Target, a ParB/Spo0J HTH domain-containing protein from Candidatus Roizmanbacteria (possibly one domain of it): MRKSAEITIEKIKNDDDWFNKARMLRHLIDEEGMRIIDLAKALGVKESYICHILRLNRLPEIIVDGYYSKLVSLSHLFIVSRIKNESKMIEVYEKILSGNLTVIQTQDLVREVLYSVKPGGERITEEEKENFIKKMTEKNKNLKIQIVQTRIKGRLELEYKGNLKTTSSALREIMDKLR

Starting minibinder, 71 residues: MPKKDRFILRVVIEFYANGTIVIRIELEKPDGTKDVFFIVIDPDGNSKIIPDDPKGGLTHEEAMDIYEFLQ

A model of the two together, with the target as the first chain:
Amino acid sequence: MRKSAEITIEKIKNDDDWFNKARMLRHLIDEEGMRIIDLAKALGVKESYICHILRLNRLPEIIVDGYYSKLVSLSHLFIVSRIKNESKMIEVYEKILSGNLTVIQTQDLVREVLYSVKPGGERITEEEKENFIKKMTEKNKNLKIQIVQTRIKGRLELEYKGNLKTTSSALREIMDKLR
Amino acid sequence: MPKKDRFILRVVIEFYANGTIVIRIELEKPDGTKDVFFIVIDPDGNSKIIPDDPKGGLTHEEAMDIYEFLQ
Repeated sequence: MRKSAEITIEKIKNDDDWFNKARMLRHLIDEEGMRIIDLAKALGVKESYICHILRLNRLPEIIVDGYYSKLVSLSHLFIVSRIKNESKMIEVYEKILSGNLTVIQTQDLVREVLYSVKPGGERITEEEKENFIKKMTEKNKNLKIQIVQTRIKGRLELEYKGNLKTTSSALREIMDKLR
Repeated sequence: MPKKDRFILRVVIEFYANGTIVIRIELEKPDGTKDVFFIVIDPDGNSKIIPDDPKGGLTHEEAMDIYEFLQ
């Protein structure tokens, strides 16, 4: 790592302003050739956290002013900054203000805008989950299954332990059934 | 089983109300390193593997950030 990059990393660690941090991180990537994984290691944070901060560079002045005026939180900014189109980002920001949207409501709105994902749906019972898991794992001791439901999705987690041949076979079988 | 033959396959399948399905596939190798990729099936049944080409498509970091936002 170059001396100039080390100096900038120390400045980031000591700066209290999120937008200054975002600018300095962008500089390290664009001008010093650092990767996000290198920045995460140097700063002792997750890579996703670096991505969140970097997106703050997208925010137009009106939205940045909203943060300093305490109209929106940093968490709102991390979410709304996912929108690349400036006109659409400002439109969503105005909806956050007019509706006094919570962070969760803001996540729901931006997920719908970007990915057409909505919260809702009928939940399966804990008994239904337990019966399915029991049925599947009774026949295969190497298989672990979890079922999780959140506000926006159902989630099935499978863990299968084996060797390269058996795990590759299991993966091919799963992919074939999902095609 | 020998240490160098111990693999762990982890599959996470997520079902969204609009019909989107997101699948995270992780293969943990005996040395503890992991290969991770995603399959996204849209409501119309079209699928895309991410990363399709790490050098030509979404970076791993970008894919993980999007995946995390959809959690």

The site includes a target strand, Lys153 to Gly162, which pairs with the binder's first strand. Beside it, a target helix presents Leu171, Ile174, Met175 and Leu178, while other helices offer charged residues to the binder's helix.

Nothing here is measured in a lab: every structure and ranking is a computer prediction. Each variant is compared with the parent, the best design so far, and its edits carry forward only if it ranks higher.

## Variant 1

Q: How does L9F+Y16Q+E68T fare?

A: It ranks lower. In the parent, first-strand Leu9 packs against target Thr167, Ala170 and Leu171, Tyr16 against target Val117, Ile152 and Lys153, and helix residue Glu68 hydrogen-bonds to target Ser48. The variant has no reliable placement, and no single edit can be blamed.

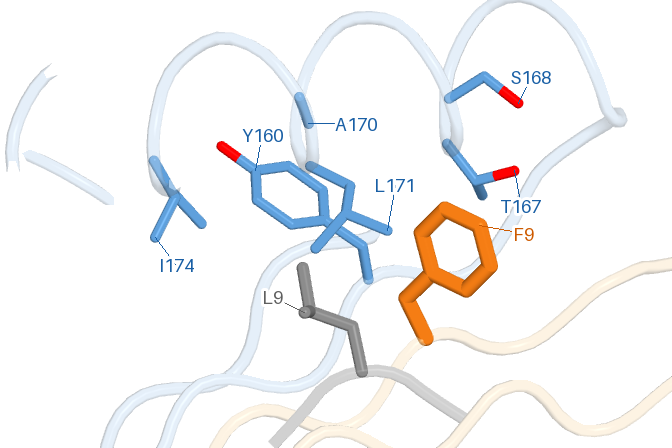
L9F near target Thr167, Ala170 and Leu171, with the old side chain gray, the new one orange and target residues blue. Each close-up shows one of several predicted models, with close polar atoms joined by dashes; the text goes by what most predictions agree on, which may be fewer bonds.

## Variant 2

Q: What comes of E14P+E61D+D65A?

A: The ranking falls. Binder Glu14 loses the charge that pairs with target Lys153 and Arg155, and binder Asp65 the charge that pairs with target Arg55 and Arg82. Proline also suits strands poorly. Any of the three edits may contribute, as the binding mode is uncertain.

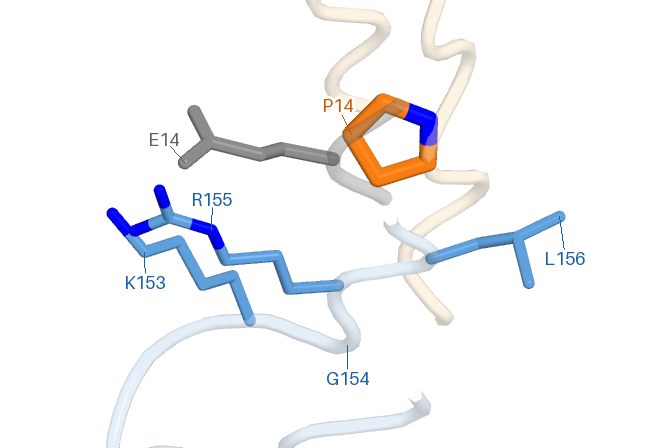
E14P near target Lys153 and Arg155, overlaid on the parent's pose.

## Variant 3

Q: What does I25Y do in the second strand?

A: It ranks much higher and becomes the parent. Isoleucine touches target Leu171, whereas tyrosine also reaches Met175, plausibly covering more hydrophobic surface. The binder repositions: its Phe37 meets target Met175, and its Ala17 gains packing with target Val117 and a backbone hydrogen bond to Ile152.

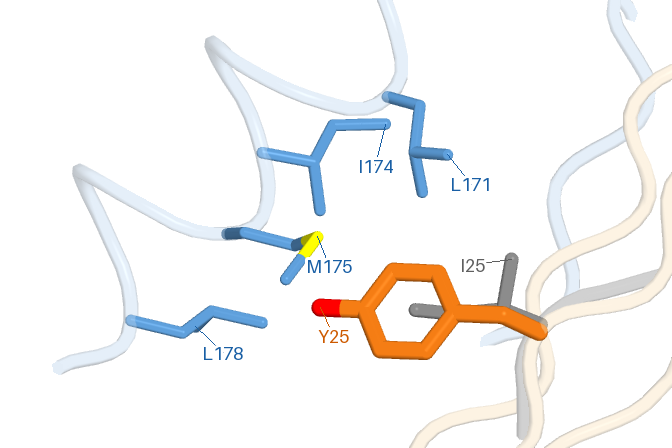
I25Y near target Leu171 and Met175, with the old binder overlaid on the new pose.

## Variant 4

Q: How does the loop edit D52Y fare?

A: It ranks far lower. Neither side chain steadily touches the target, so local contacts offer no explanation. The pose moves, and binder Ala17 loses both its new contacts.

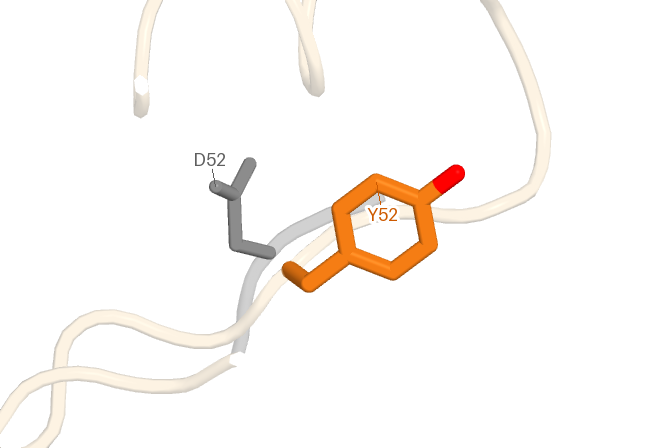
D52Y, with the old binder overlaid on the new pose and no target residue close enough to draw.

## Variant 5

Q: What about Y25I+D44K+G56S?

A: This combination ranks lower. Restoring binder Ile25 gives up that position's contact with target Met175, and binder Ser56 lacks glycine's backbone hydrogen bond to target Lys46. Binder position 44 makes no lasting contact either way. The reversal plausibly hurts, but is not isolated here.

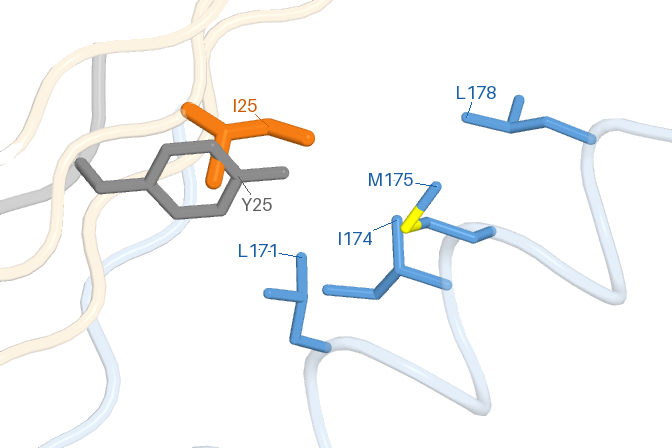
Y25I near target Leu171 and Met175.

## Variant 6

Q: Where does the loop edit R6E rank?

A: Far below the parent. Arginine only grazes target Gly162, while glutamate rests against target Lys161. Opposite charges look attractive, but the binder shifts and its Ala17 contacts disappear, which may outweigh any local benefit.

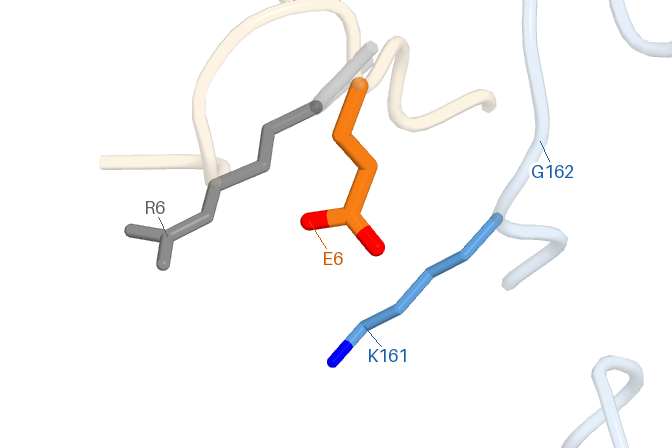
R6E near target Lys161 and Gly162, with the old binder overlaid on the new pose.

## Variant 7

Q: How does A17V+F37G+E68D compare?

A: It ranks much lower. Binder Val17 keeps alanine's contacts, and the shorter Asp68 trades a salt bridge with target Arg58 for one with Arg55. With glycine in the third strand, binder positions 37 and 25 both leave target Met175. That lost cover is a plausible cause, though the edits cannot be separated.

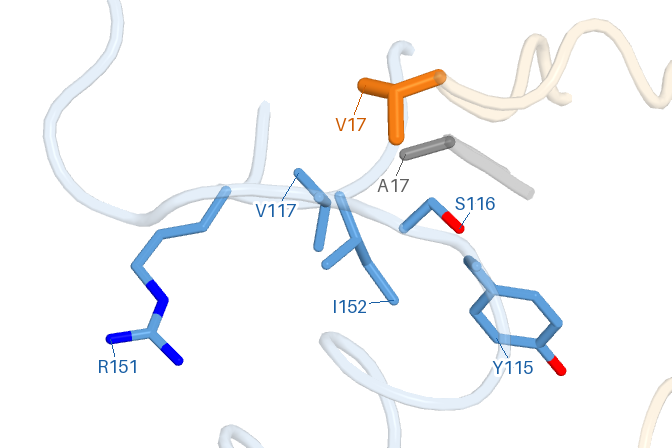
A17V near target Val117 and Ile152.

## Variant 8

Q: What does the loop edit G56S do alone?

A: It lowers the ranking. Glycine's backbone hydrogen bond to target Lys46 goes, and serine finds no steady partner in this setting. Binder Ala17 also loses its contacts, so the cause may not be local.

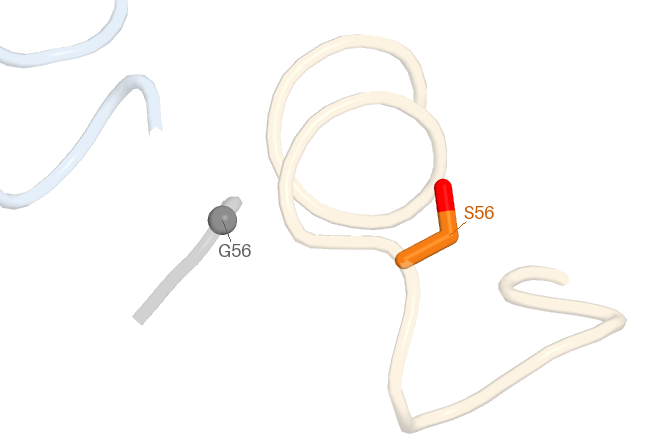
G56S, with the old binder overlaid on the new pose and no target residue close enough to draw.

## Variant 9

Q: How does I13F fare in the first strand?

A: It ranks lower. Phenylalanine keeps isoleucine's packing with target Leu156 and Leu178 and adds Leu158 and Ile174. However, binder Val11 loses those same two partners, suggesting that the ring crowds out a neighbour.

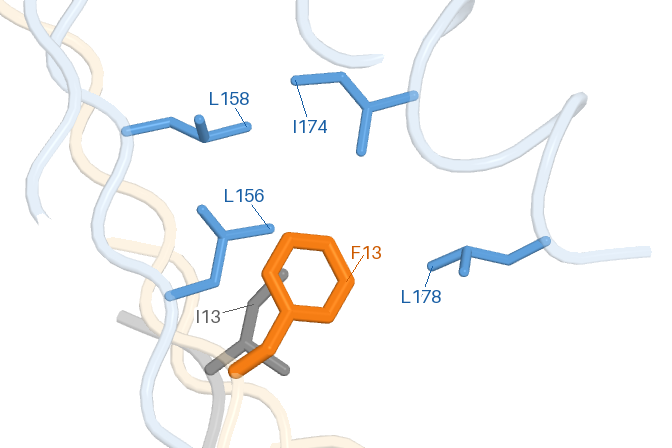
I13F among target Leu156, Leu158, Ile174 and Leu178.

## Variant 10

Q: And V12I, next door?

A: The ranking drops sharply. Both side chains lie against target Arg155 and Glu157, so their own contacts do not explain it. Elsewhere, binder Val11 parts from target Leu158, and binder Ala17 from target Val117.

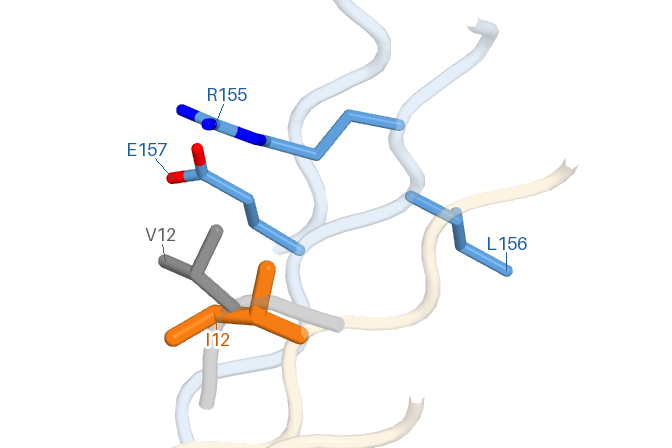
V12I beside target Arg155 and Glu157.

## Variant 11

Q: What follows from M1G at the chain's start?

A: It ranks far lower. Methionine rests on target Gly162, a contact that glycine, lacking a side chain, does not keep. The pose also shifts at binder Ala17's expense, so the lost terminal contact may be only part of the reason.

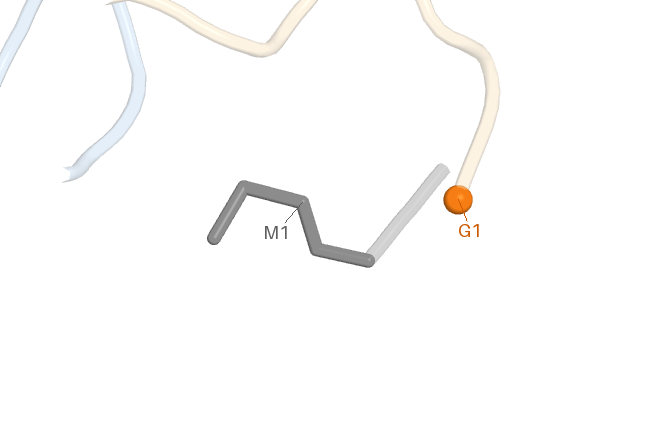
M1G, with the old binder overlaid on the new pose and no target residue close enough to draw.

## Variant 12

Q: Where does the first-strand edit F15M land?

A: Much lower than the parent. Both residues keep the backbone hydrogen bond to target Gly154, yet distant binder Glu61 loses salt bridges to target Arg82 and Arg111. The ring may support the binder's own fold, though the contacts cannot establish this.

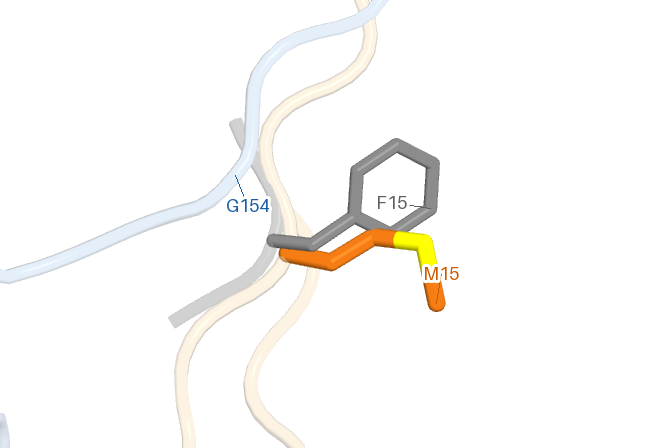
F15M beside target Gly154, with the old binder overlaid on the new pose.

## Variant 13

Q: What about N18E, in the loop after the first strand?

A: It ranks lower. Asparagine brushes target Leu114 and Tyr115, and glutamate brushes target Val117 instead. Such faint contacts explain little, although a charge may be unwelcome beside these nonpolar residues.

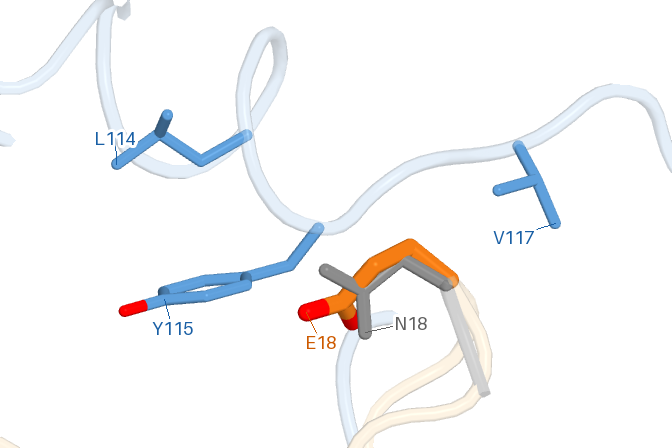
N18E near target Leu114, Tyr115 and Val117.

## Variant 14

Q: How does D65E fare in the helix?

A: It ranks far lower. Aspartate packs against target Cys51 and forms a salt bridge with Arg55, while glutamate holds neither. The charge is unchanged, so side-chain length appears to matter.

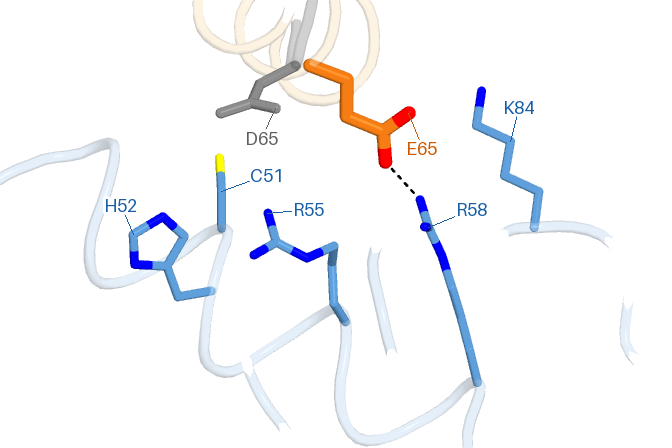
D65E near target Cys51, His52 and Arg55.

## Variant 15

Q: What results from M1L+R6K+V11N?

A: A much lower ranking, with no dependable pose. Binder Met1 and Arg6 sit by target Gly162 in the parent, while Val11 packs against target Leu158 and Ile174. Polar asparagine seems ill suited to that hydrophobic spot, but it is not tested alone.

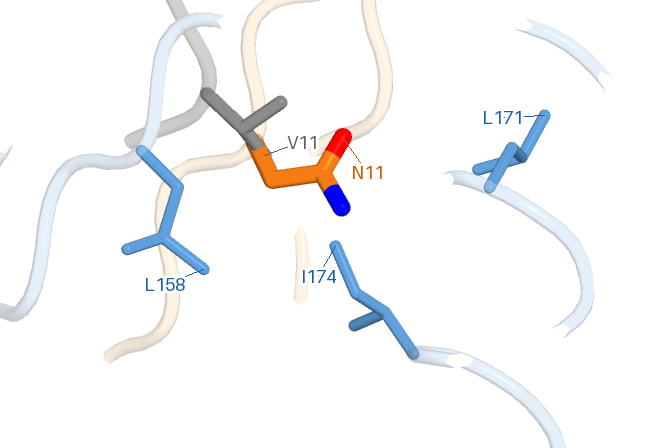
V11N near target Leu158, Leu171 and Ile174.

## Variant 16

Q: How does the helix edit E68Q compare?

A: It ranks far lower. Glutamate forms a salt bridge with target Arg58, whereas neutral glutamine only skims target Arg82, and the pose shifts. With the earlier aspartate also missing Arg58, both charge and reach probably count.

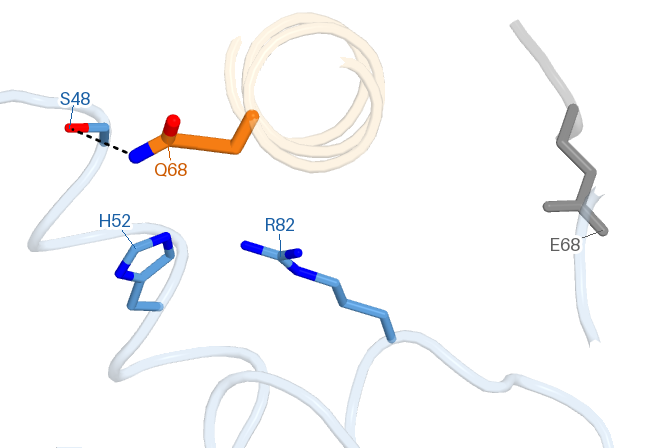
E68Q near target Ser48, His52 and Arg82, with the old binder overlaid on the new pose.

## Variant 17

Q: What does D52Y+G56S+M64L do?

A: It ranks much higher and becomes the parent. Binder Tyr52 now packs against target Glu47, and binder Ser56 hydrogen-bonds to Glu47, replacing glycine's bond to target Lys46. Helix residue Leu64 touches target Tyr115, as methionine does. Binder Asp53 and Asp65 gain hydrogen bonds to target Glu47 and His52, respectively. Both loop edits rank lower alone, so they may cooperate or depend on M64L, which is never tested separately.

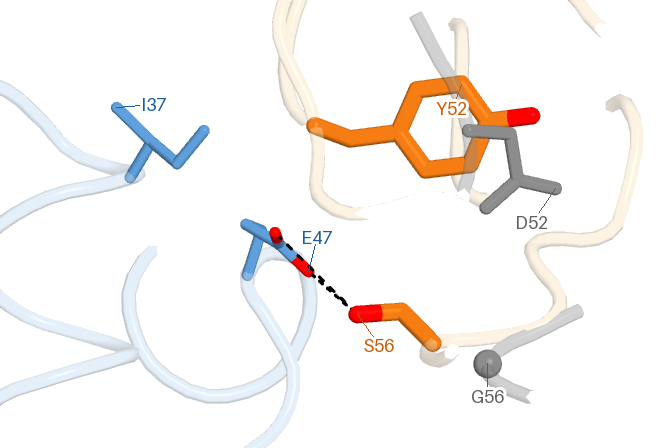
G56S and D52Y near target Ile37 and Glu47.

## What the target wants

The best design carries I25Y+D52Y+G56S+M64L and ranks far above the start, with a confidently predicted interface.

Final sequence: MPKKDRFILRVVIEFYANGTIVIRYELEKPDGTKDVFFIVIDPDGNSKIIPYDPKSGLTHEEALDIYEFLQ

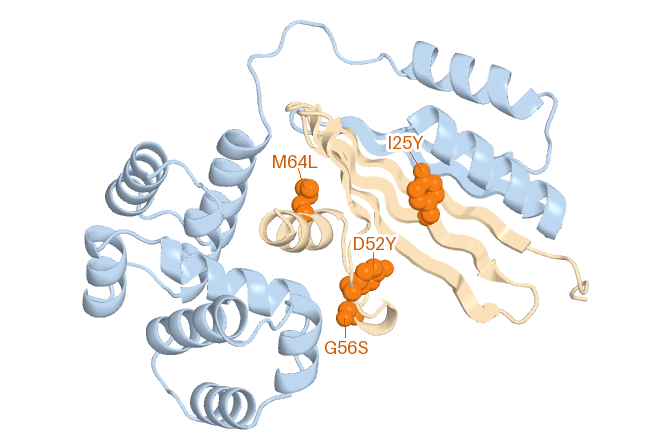
The final complex, with the target pale blue, the binder pale orange and side chains that differ from the start as orange spheres.

The predictions favor a binder strand paired along target Gly154 to Gly162, with aliphatic Leu9, Val11 and Ile13 facing the target's hydrophobic surface and acidic Glu14 meeting target Lys153 and Arg155. They favor aromatic binder residues Tyr25 and Phe37 over target Met175, and the backbone of binder Ala17 bonded to target Ile152.

In the binder's helix, the preference is for acids of particular lengths: Asp65 for target Arg55 and Glu68 for target Arg58. Binder Tyr52 and Ser56 suit target Glu47 when introduced together with Leu64.

The predictions disfavor either loop edit alone, extra bulk at binder positions 12 and 13, a longer acid at 65, a neutral amide at 68, glutamate at 6 or 18, and replacing Met1 with glycine or Phe15 with methionine.